Q: What are the two sequences?

A: The target is an HTH luxR-type domain-containing protein from Spirosoma, possibly just one domain of it: MSKSYIRIVNQIMQYDLSKLSNRQKEILRLLAGDLSIDAISKRLSLTSRTISGHQQLIIKLLGLDNEAELIQLAKSVYL

The starting binder is a nanobody, numbered sequentially rather than by an antibody scheme: DVQLQASGGGSVQAGGSLRLSCVASQNLSIFINLGWYRQVPGSQRERVALIVFGVIFYAGSVEGRFTISRDNAKNSIYLQMNNLKPEDSAVYYCRALSSRDYWGQGTQVTVSS

Structure prediction before any mutation:
Amino acid sequence: MSKSYIRIVNQIMQYDLSKLSNRQKEILRLLAGDLSIDAISKRLSLTSRTISGHQQLIIKLLGLDNEAELIQLAKSVYL
Amino acid sequence: DVQLQASGGGSVQAGGSLRLSCVASQNLSIFINLGWYRQVPGSQRERVALIVFGVIFYAGSVEGRFTISRDNAKNSIYLQMNNLKPEDSAVYYCRALSSRDYWGQGTQVTVSS
């Protein structure tokens, strides 16, 4: 089990993400890994437009101001 | 129905400190985010500090001087404000977001030179 996996599991256990859906958590984890919208789109078999839409909904749901803050949050939680 | 009560404002000279408190009528765990905002007359309310899932964001103008914290046992969040400057003078509001957006009534901070 890699250090990255152990760290991600520990960060998930440290941060209560129960208010996010499984899809929202999945997108957040991939954003933490610096995957582009296109890469996430291919990984999840969704259109880039759909991934961008989820990103904006997550930003609004979490009360964040922009994409940079969402990525910063994702890295803090998962890395 | 959630109520937020903000307190701890006052008048202080530049370089001084104040600690703001905000007490929620419900357990803080129901909220997605918790934060402090401020507003001077004639300006838009600006975000000062935010906690989301334990991750903290500060406005650049206050980073290193202000500290947001929470006490779940007291259903409270705090803003420790150090090295205060006249430009920090504002009404400070606490905010809590769940399925609905809740705001405290505000507490005035006045910093004189």

Q: Where does it sit?

A: Its CDR1 and CDR2 loops cover a largely helical, hydrophobic patch around target Leu17, Leu62 and Leu73. Binder Asn33 hydrogen-bonds to the backbone of target Leu62, and framework Arg47 forms salt bridges with target Asp65 and Glu69. All structures and outcomes here are computed, with a predicted interface score rather than an experiment judging each variant against the best design so far.

Q: What happens with Ser29 to Pro, Leu50 to Phe and Val52 to Asn?

A: In CDR1, Ser29 grazes target Lys19. In CDR2, Leu50 brushes target Gly63 and Leu64, while Val52 packs against target Leu62 and Leu73. The modelled interface deteriorates sharply, leaving no reliable pose. A polar amide may suit those leucines poorly, but any of the mutations could be responsible.

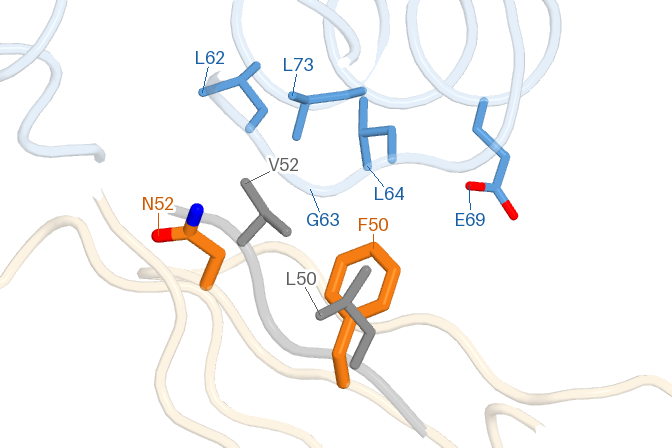
Val52 to Asn and Leu50 to Phe, overlaid on the earlier pose near target Leu62, Leu64 and Leu73, with old side chains gray, new ones orange and target residues blue. Throughout, dashed lines are the polar contacts of just the one model drawn; the description keeps to bonds found in a majority of the models.

Q: How about Phe53 to Ser, Gly54 to Phe and Phe57 to Asn, all in CDR2?

A: Phe53 lies against target Leu17, Leu20 and Leu62, Gly54 skims target Tyr15, and Phe57 covers target Leu64, Glu69, Gln72 and Leu73. This variant is far inferior by the score and cannot be placed confidently. Trading two rings for small polar groups probably sacrifices hydrophobic packing.

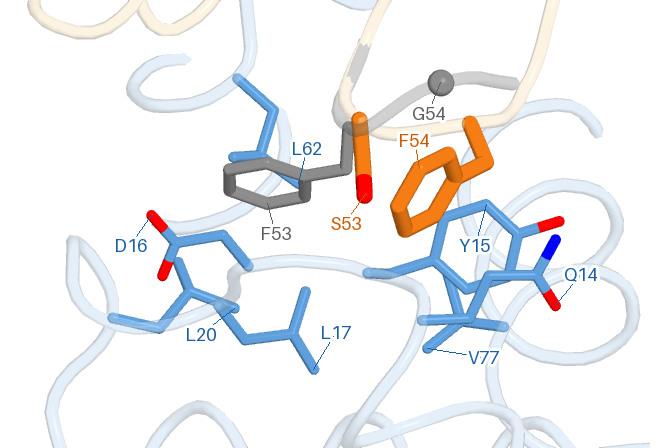
Phe53 to Ser and Gly54 to Phe, overlaid on the earlier pose near target Tyr15, Leu17 and Leu62.

Q: And Ile30 to Tyr with Val52 to Pro?

A: Ile30, in CDR1, only grazes target Lys19, while Val52 rests on target Leu62 and Leu73. The pair is predicted to be very harmful, and the pose becomes uncertain. Proline may distort CDR2, though the tyrosine's part is unknown.

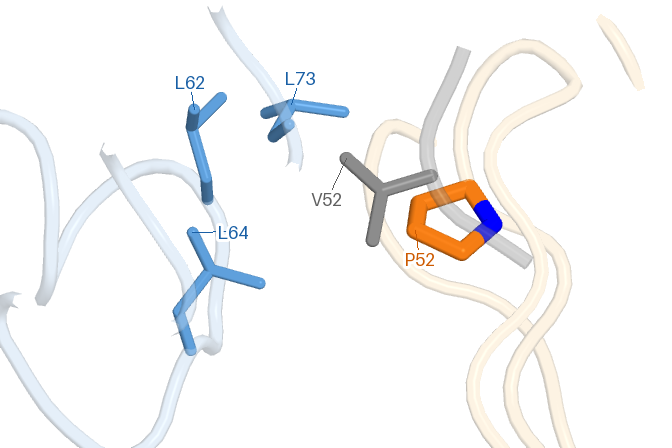
Val52 to Pro, overlaid on the earlier pose beside target Leu62, Leu64 and Leu73.

Q: What about Ile32 to Gly, Asn33 to Ser and Leu50 to Tyr?

A: In CDR1, Ile32 packs against target Lys19, Leu61 and Leu62, and Asn33 bonds to that last residue's backbone. Leu50 brushes target Gly63 and Leu64. The modelled interface deteriorates. Ser33 keeps the hydrogen bond, Tyr50 adds another to the same backbone and packs on target Gly63, and binder Leu97 gains packing on target Leu62. Gly32, however, makes no lasting contact, and losing that nonpolar side chain plausibly outweighs the gains.

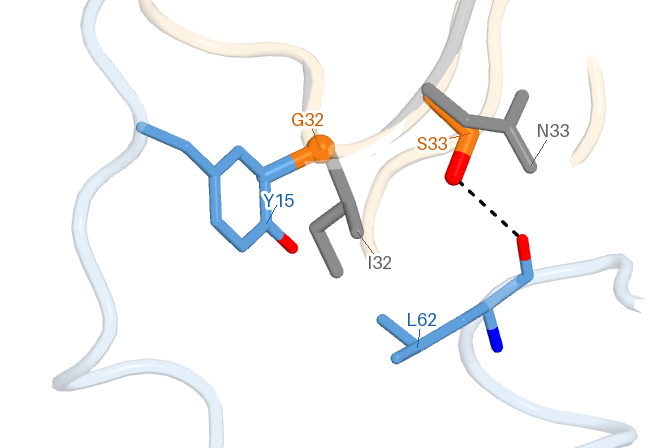
Ile32 to Gly and Asn33 to Ser near target Tyr15 and Leu62, with the old binder overlaid on the new pose.

Q: What does Val52 to Ile do alone?

A: The valine contacts target Leu62 and Leu73. Its replacement is predicted to be harmful, with no dependable pose. Isoleucine is just one carbon larger and still hydrophobic, so space here seems tight.

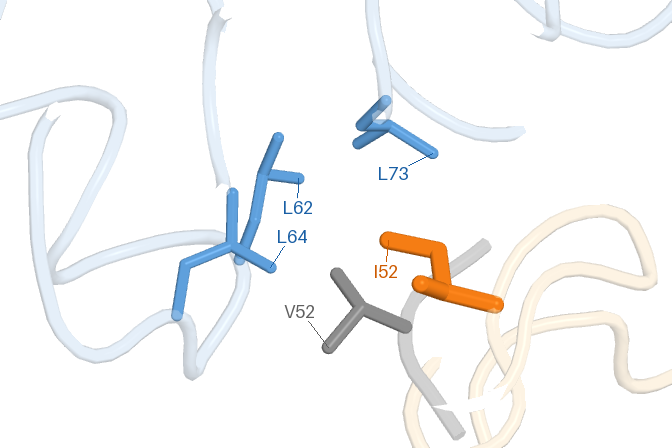
Val52 to Ile beside target Leu62, Leu64 and Leu73.

Q: How do Phe53 to Tyr, Gly54 to Arg and Leu97 to Val fare?

A: Phe53 meets target Leu17, Leu20 and Leu62, Gly54 skims target Tyr15, and Leu97 in CDR3 lightly touches target Leu61 and Gly63. By the score the variant is inferior, and its placement is unclear. An added hydroxyl and a long charged side chain may fit this nonpolar patch badly.

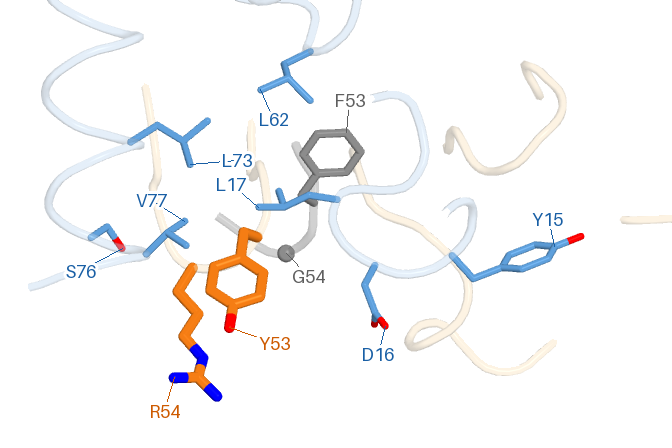
Phe53 to Tyr and Gly54 to Arg near target Tyr15, Leu17, Leu62 and Leu73.

Q: And Ile32 to Trp?

A: The isoleucine sits against target Lys19, Leu61 and Leu62. The modelled interface deteriorates badly, and no trustworthy pose emerges. The indole is probably too bulky for that space.

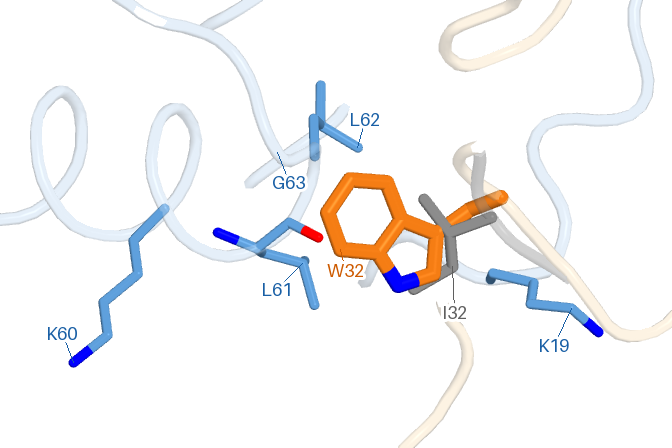
Ile32 to Trp, overlaid on the earlier pose near target Lys19, Leu61 and Leu62.

Q: What about Ile30 to Arg?

A: Ile30 has only a glancing contact with target Lys19. The mutation is predicted to be harmless, but brings no gain and is not kept. Arginine grazes the same lysine, suggesting a peripheral position where charge can face solvent.

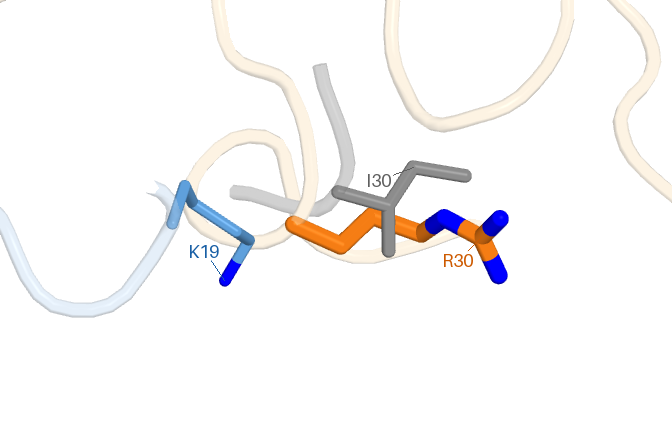
Ile30 to Arg beside target Lys19.

Q: What comes of Phe31 to Gln, Phe53 to Trp and Phe57 to Thr?

A: Phe31, in CDR1, brushes target Lys19. Phe53 contacts target Leu17, Leu20 and Leu62, and Phe57 spans target Leu64, Glu69, Gln72 and Leu73. The combination is inferior by the score, without a settled pose. Crowding at 53 or lost coverage at 57 could explain it.

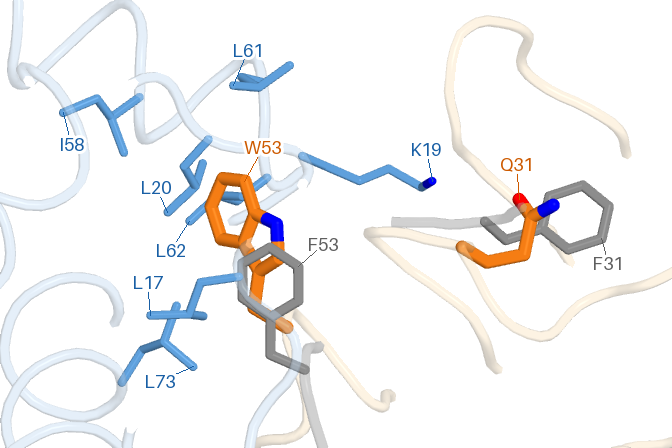
Phe53 to Trp and Phe31 to Gln, overlaid on the earlier pose near target Leu17, Lys19 and Leu62.

Q: And Phe53 to Leu?

A: The ring packs against target Leu17, Leu20 and Leu62. With leucine the modelled interface improves, making this the best design so far. Leu53 packs only on target Leu62, so contacts alone don't explain the gain. A smaller aliphatic side chain may settle more easily among the leucines.

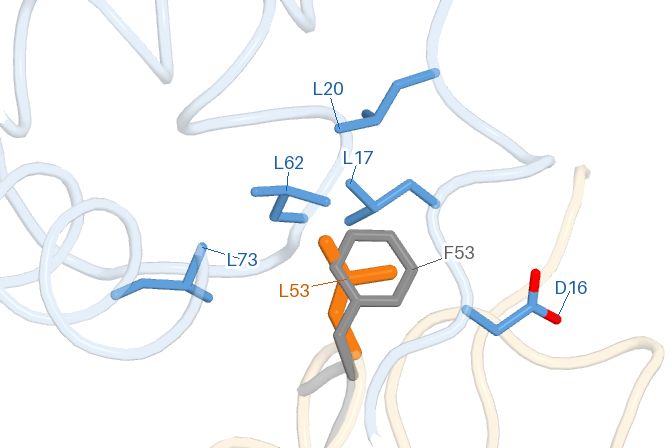
Phe53 to Leu among target Leu17, Leu20, Leu62 and Leu73.

Q: What does Leu97 to Arg do on that background?

A: Leu97 lightly touches target Leu61, Leu62 and Gly63. The score is essentially unchanged, so leucine stays. Arg97 merely brushes target Lys60 and Leu61, apparently gaining and losing little.

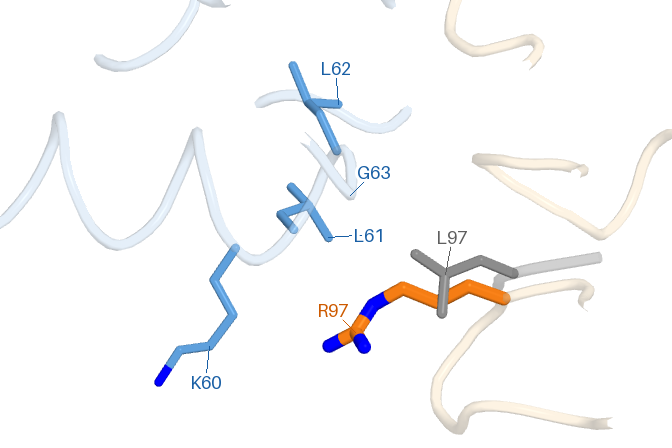
Leu97 to Arg near target Lys60, Leu61, Leu62 and Gly63.

Q: How about Leu50 to Met, Val52 to Ser and Phe57 to His?

A: Leu50 skims target Gly63 and Leu64, Val52 now packs on target Leu62, Leu64 and Leu73, and Phe57 still covers target Leu64, Glu69, Gln72 and Leu73. Together the mutations are predicted to be very harmful, and the binder finds no clear position. More polar groups against these leucines are a plausible cause.

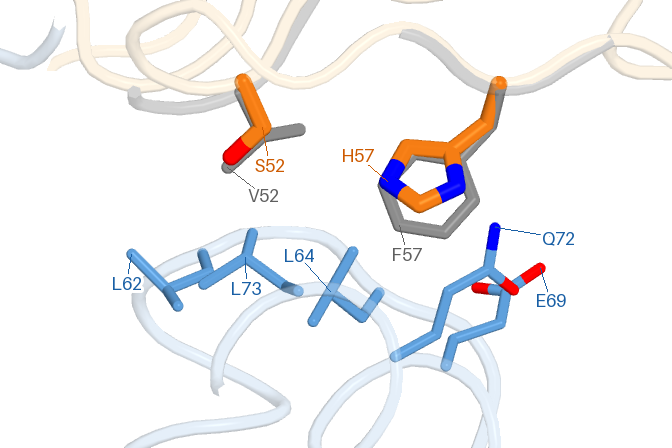
Phe57 to His and Val52 to Ser, overlaid on the earlier pose near target Leu64, Glu69 and Leu73.

Q: And Ile30 to Leu, Leu53 to Phe and Val55 to Phe?

A: Ile30 grazes target Lys19, Leu53 rests on target Leu62, and Val55 in CDR2 meets target Tyr15, Leu73 and Ser76. This variant is far inferior by the score, with an unreliable pose. It undoes the favorable mutation at 53, and a second ring nearby may add crowding.

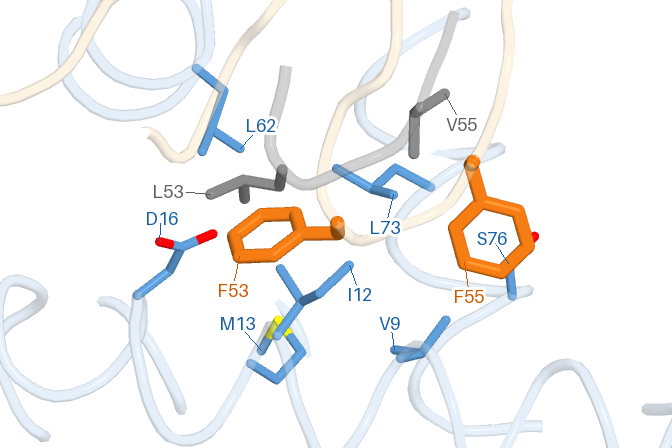
Leu53 to Phe and Val55 to Phe near target Met13, Leu62, Leu73 and Ser76.

Q: What happens with Ser29 to Tyr, Asn33 to Ser and Val52 to Ala?

A: Ser29 brushes target Asp16 and Lys19, Asn33 bonds to the backbone of target Leu62, and Val52 packs on target Leu62, Leu64 and Leu73. The modelled interface improves greatly, and all three mutations carry forward. Tyr29 makes a backbone hydrogen bond to target Lys19, Ser33 preserves the existing bond, and Ala52 only skims its leucines. Binder Arg47 gains a hydrogen bond to the backbone of target Gly63. Smaller side chains may let the binder sit closer, although no single mutation can be credited.

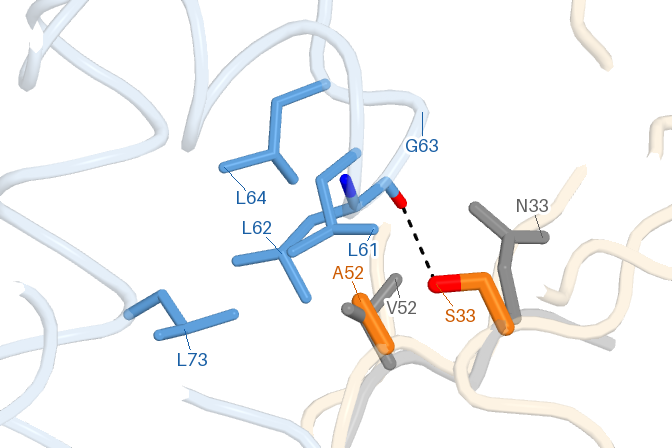
Val52 to Ala and Asn33 to Ser near target Leu62, Gly63, Leu64 and Leu73.

Q: What about Gly54 to Ala with Leu97 to Arg?

A: Gly54 skims target Tyr15, and Leu97 lightly touches the target from Lys60 to Gly63. The pair is predicted to be helpful and joins the best design so far. Ala54 packs on target Met13, while Arg97 packs on target Leu61 and hydrogen-bonds to its backbone. Binder Tyr29 gains packing on target Ile12 and Tyr15, and binder Phe31 a backbone hydrogen bond to target Lys19. Meanwhile Leu53 loses target Leu20, and Val55 loses target Tyr15. Arginine alone made no difference earlier, so the gain may depend on the alanine or the changed background.

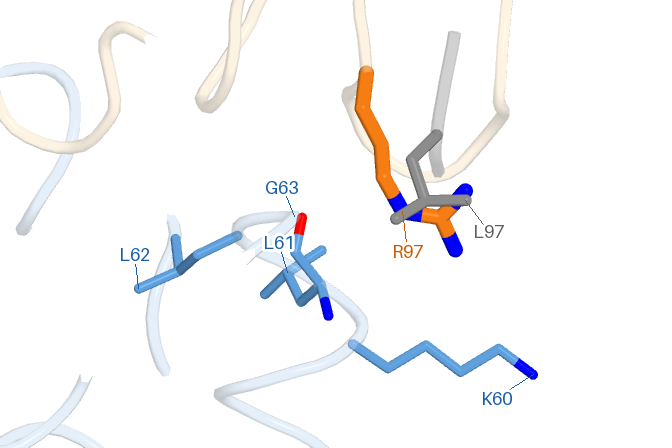
Leu97 to Arg beside target Lys60, Leu61, Leu62 and Gly63.

Q: And Leu53 to Phe in this setting?

A: Leu53 now packs on target Asp16, Leu17, Leu62, Leu73 and Val77. The modelled interface deteriorates sharply. Phe53 reaches target Tyr15 and Leu20 but gives up Val77. Binder Tyr29 and framework Arg70 both lose target Ile12, and Phe31 loses its bond to target Lys19. The ring seems to make room for itself at the expense of other contacts.

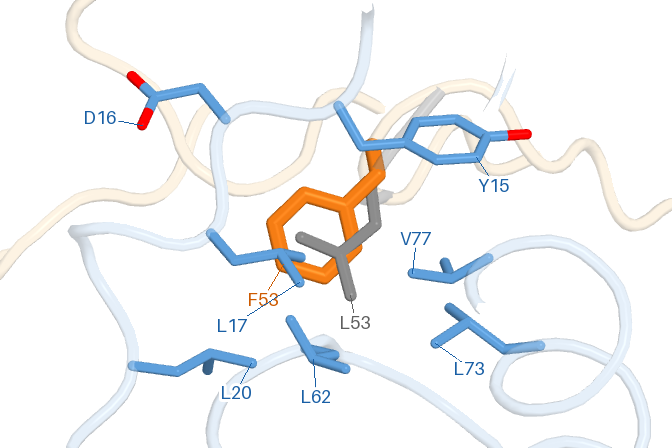
Leu53 to Phe among target Tyr15, Leu17, Leu20, Leu62 and Val77.

Q: Which design is best overall?

A: The one with Tyr29, Ser33, Ala52, Leu53, Ala54 and Arg97, which is far superior to the start by the score and has a confidently predicted interface: DVQLQASGGGSVQAGGSLRLSCVASQNLYIFISLGWYRQVPGSQRERVALIALAVIFYAGSVEGRFTISRDNAKNSIYLQMNNLKPEDSAVYYCRARSSRDYWGQGTQVTVSS

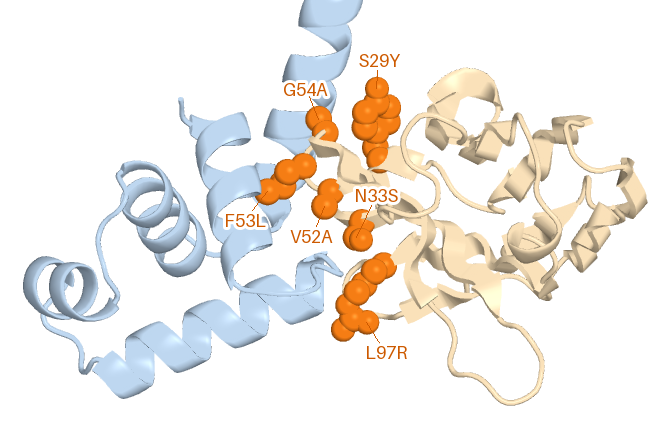
The final complex, with the target pale blue, the binder pale orange and side chains that differ from the start as orange spheres.

Q: What does this target want from a binder?

A: The predictions favor modest nonpolar side chains around target Leu62 and Leu73: isoleucine at binder position 32, leucine at 53, valine at 55 and, in the combinations tried, alanine at 52 and 54. Rings appear to belong farther out, with Tyr29 on target Ile12 and Tyr15, and Phe57 across target Leu64 and Gln72. Binder Ser33, Arg47 and Arg97 supply hydrogen bonds to the target backbone from Leu61 to Gly63, and Arg47 also pairs with target Asp65 and Glu69.

The clearest things to avoid are tryptophan at 32, isoleucine at 52 and phenylalanine at 53, each predicted to be harmful alone. Polar replacements at 52, 53 or 57 and glycine at 32 also look unfavorable, though they appear only alongside other mutations.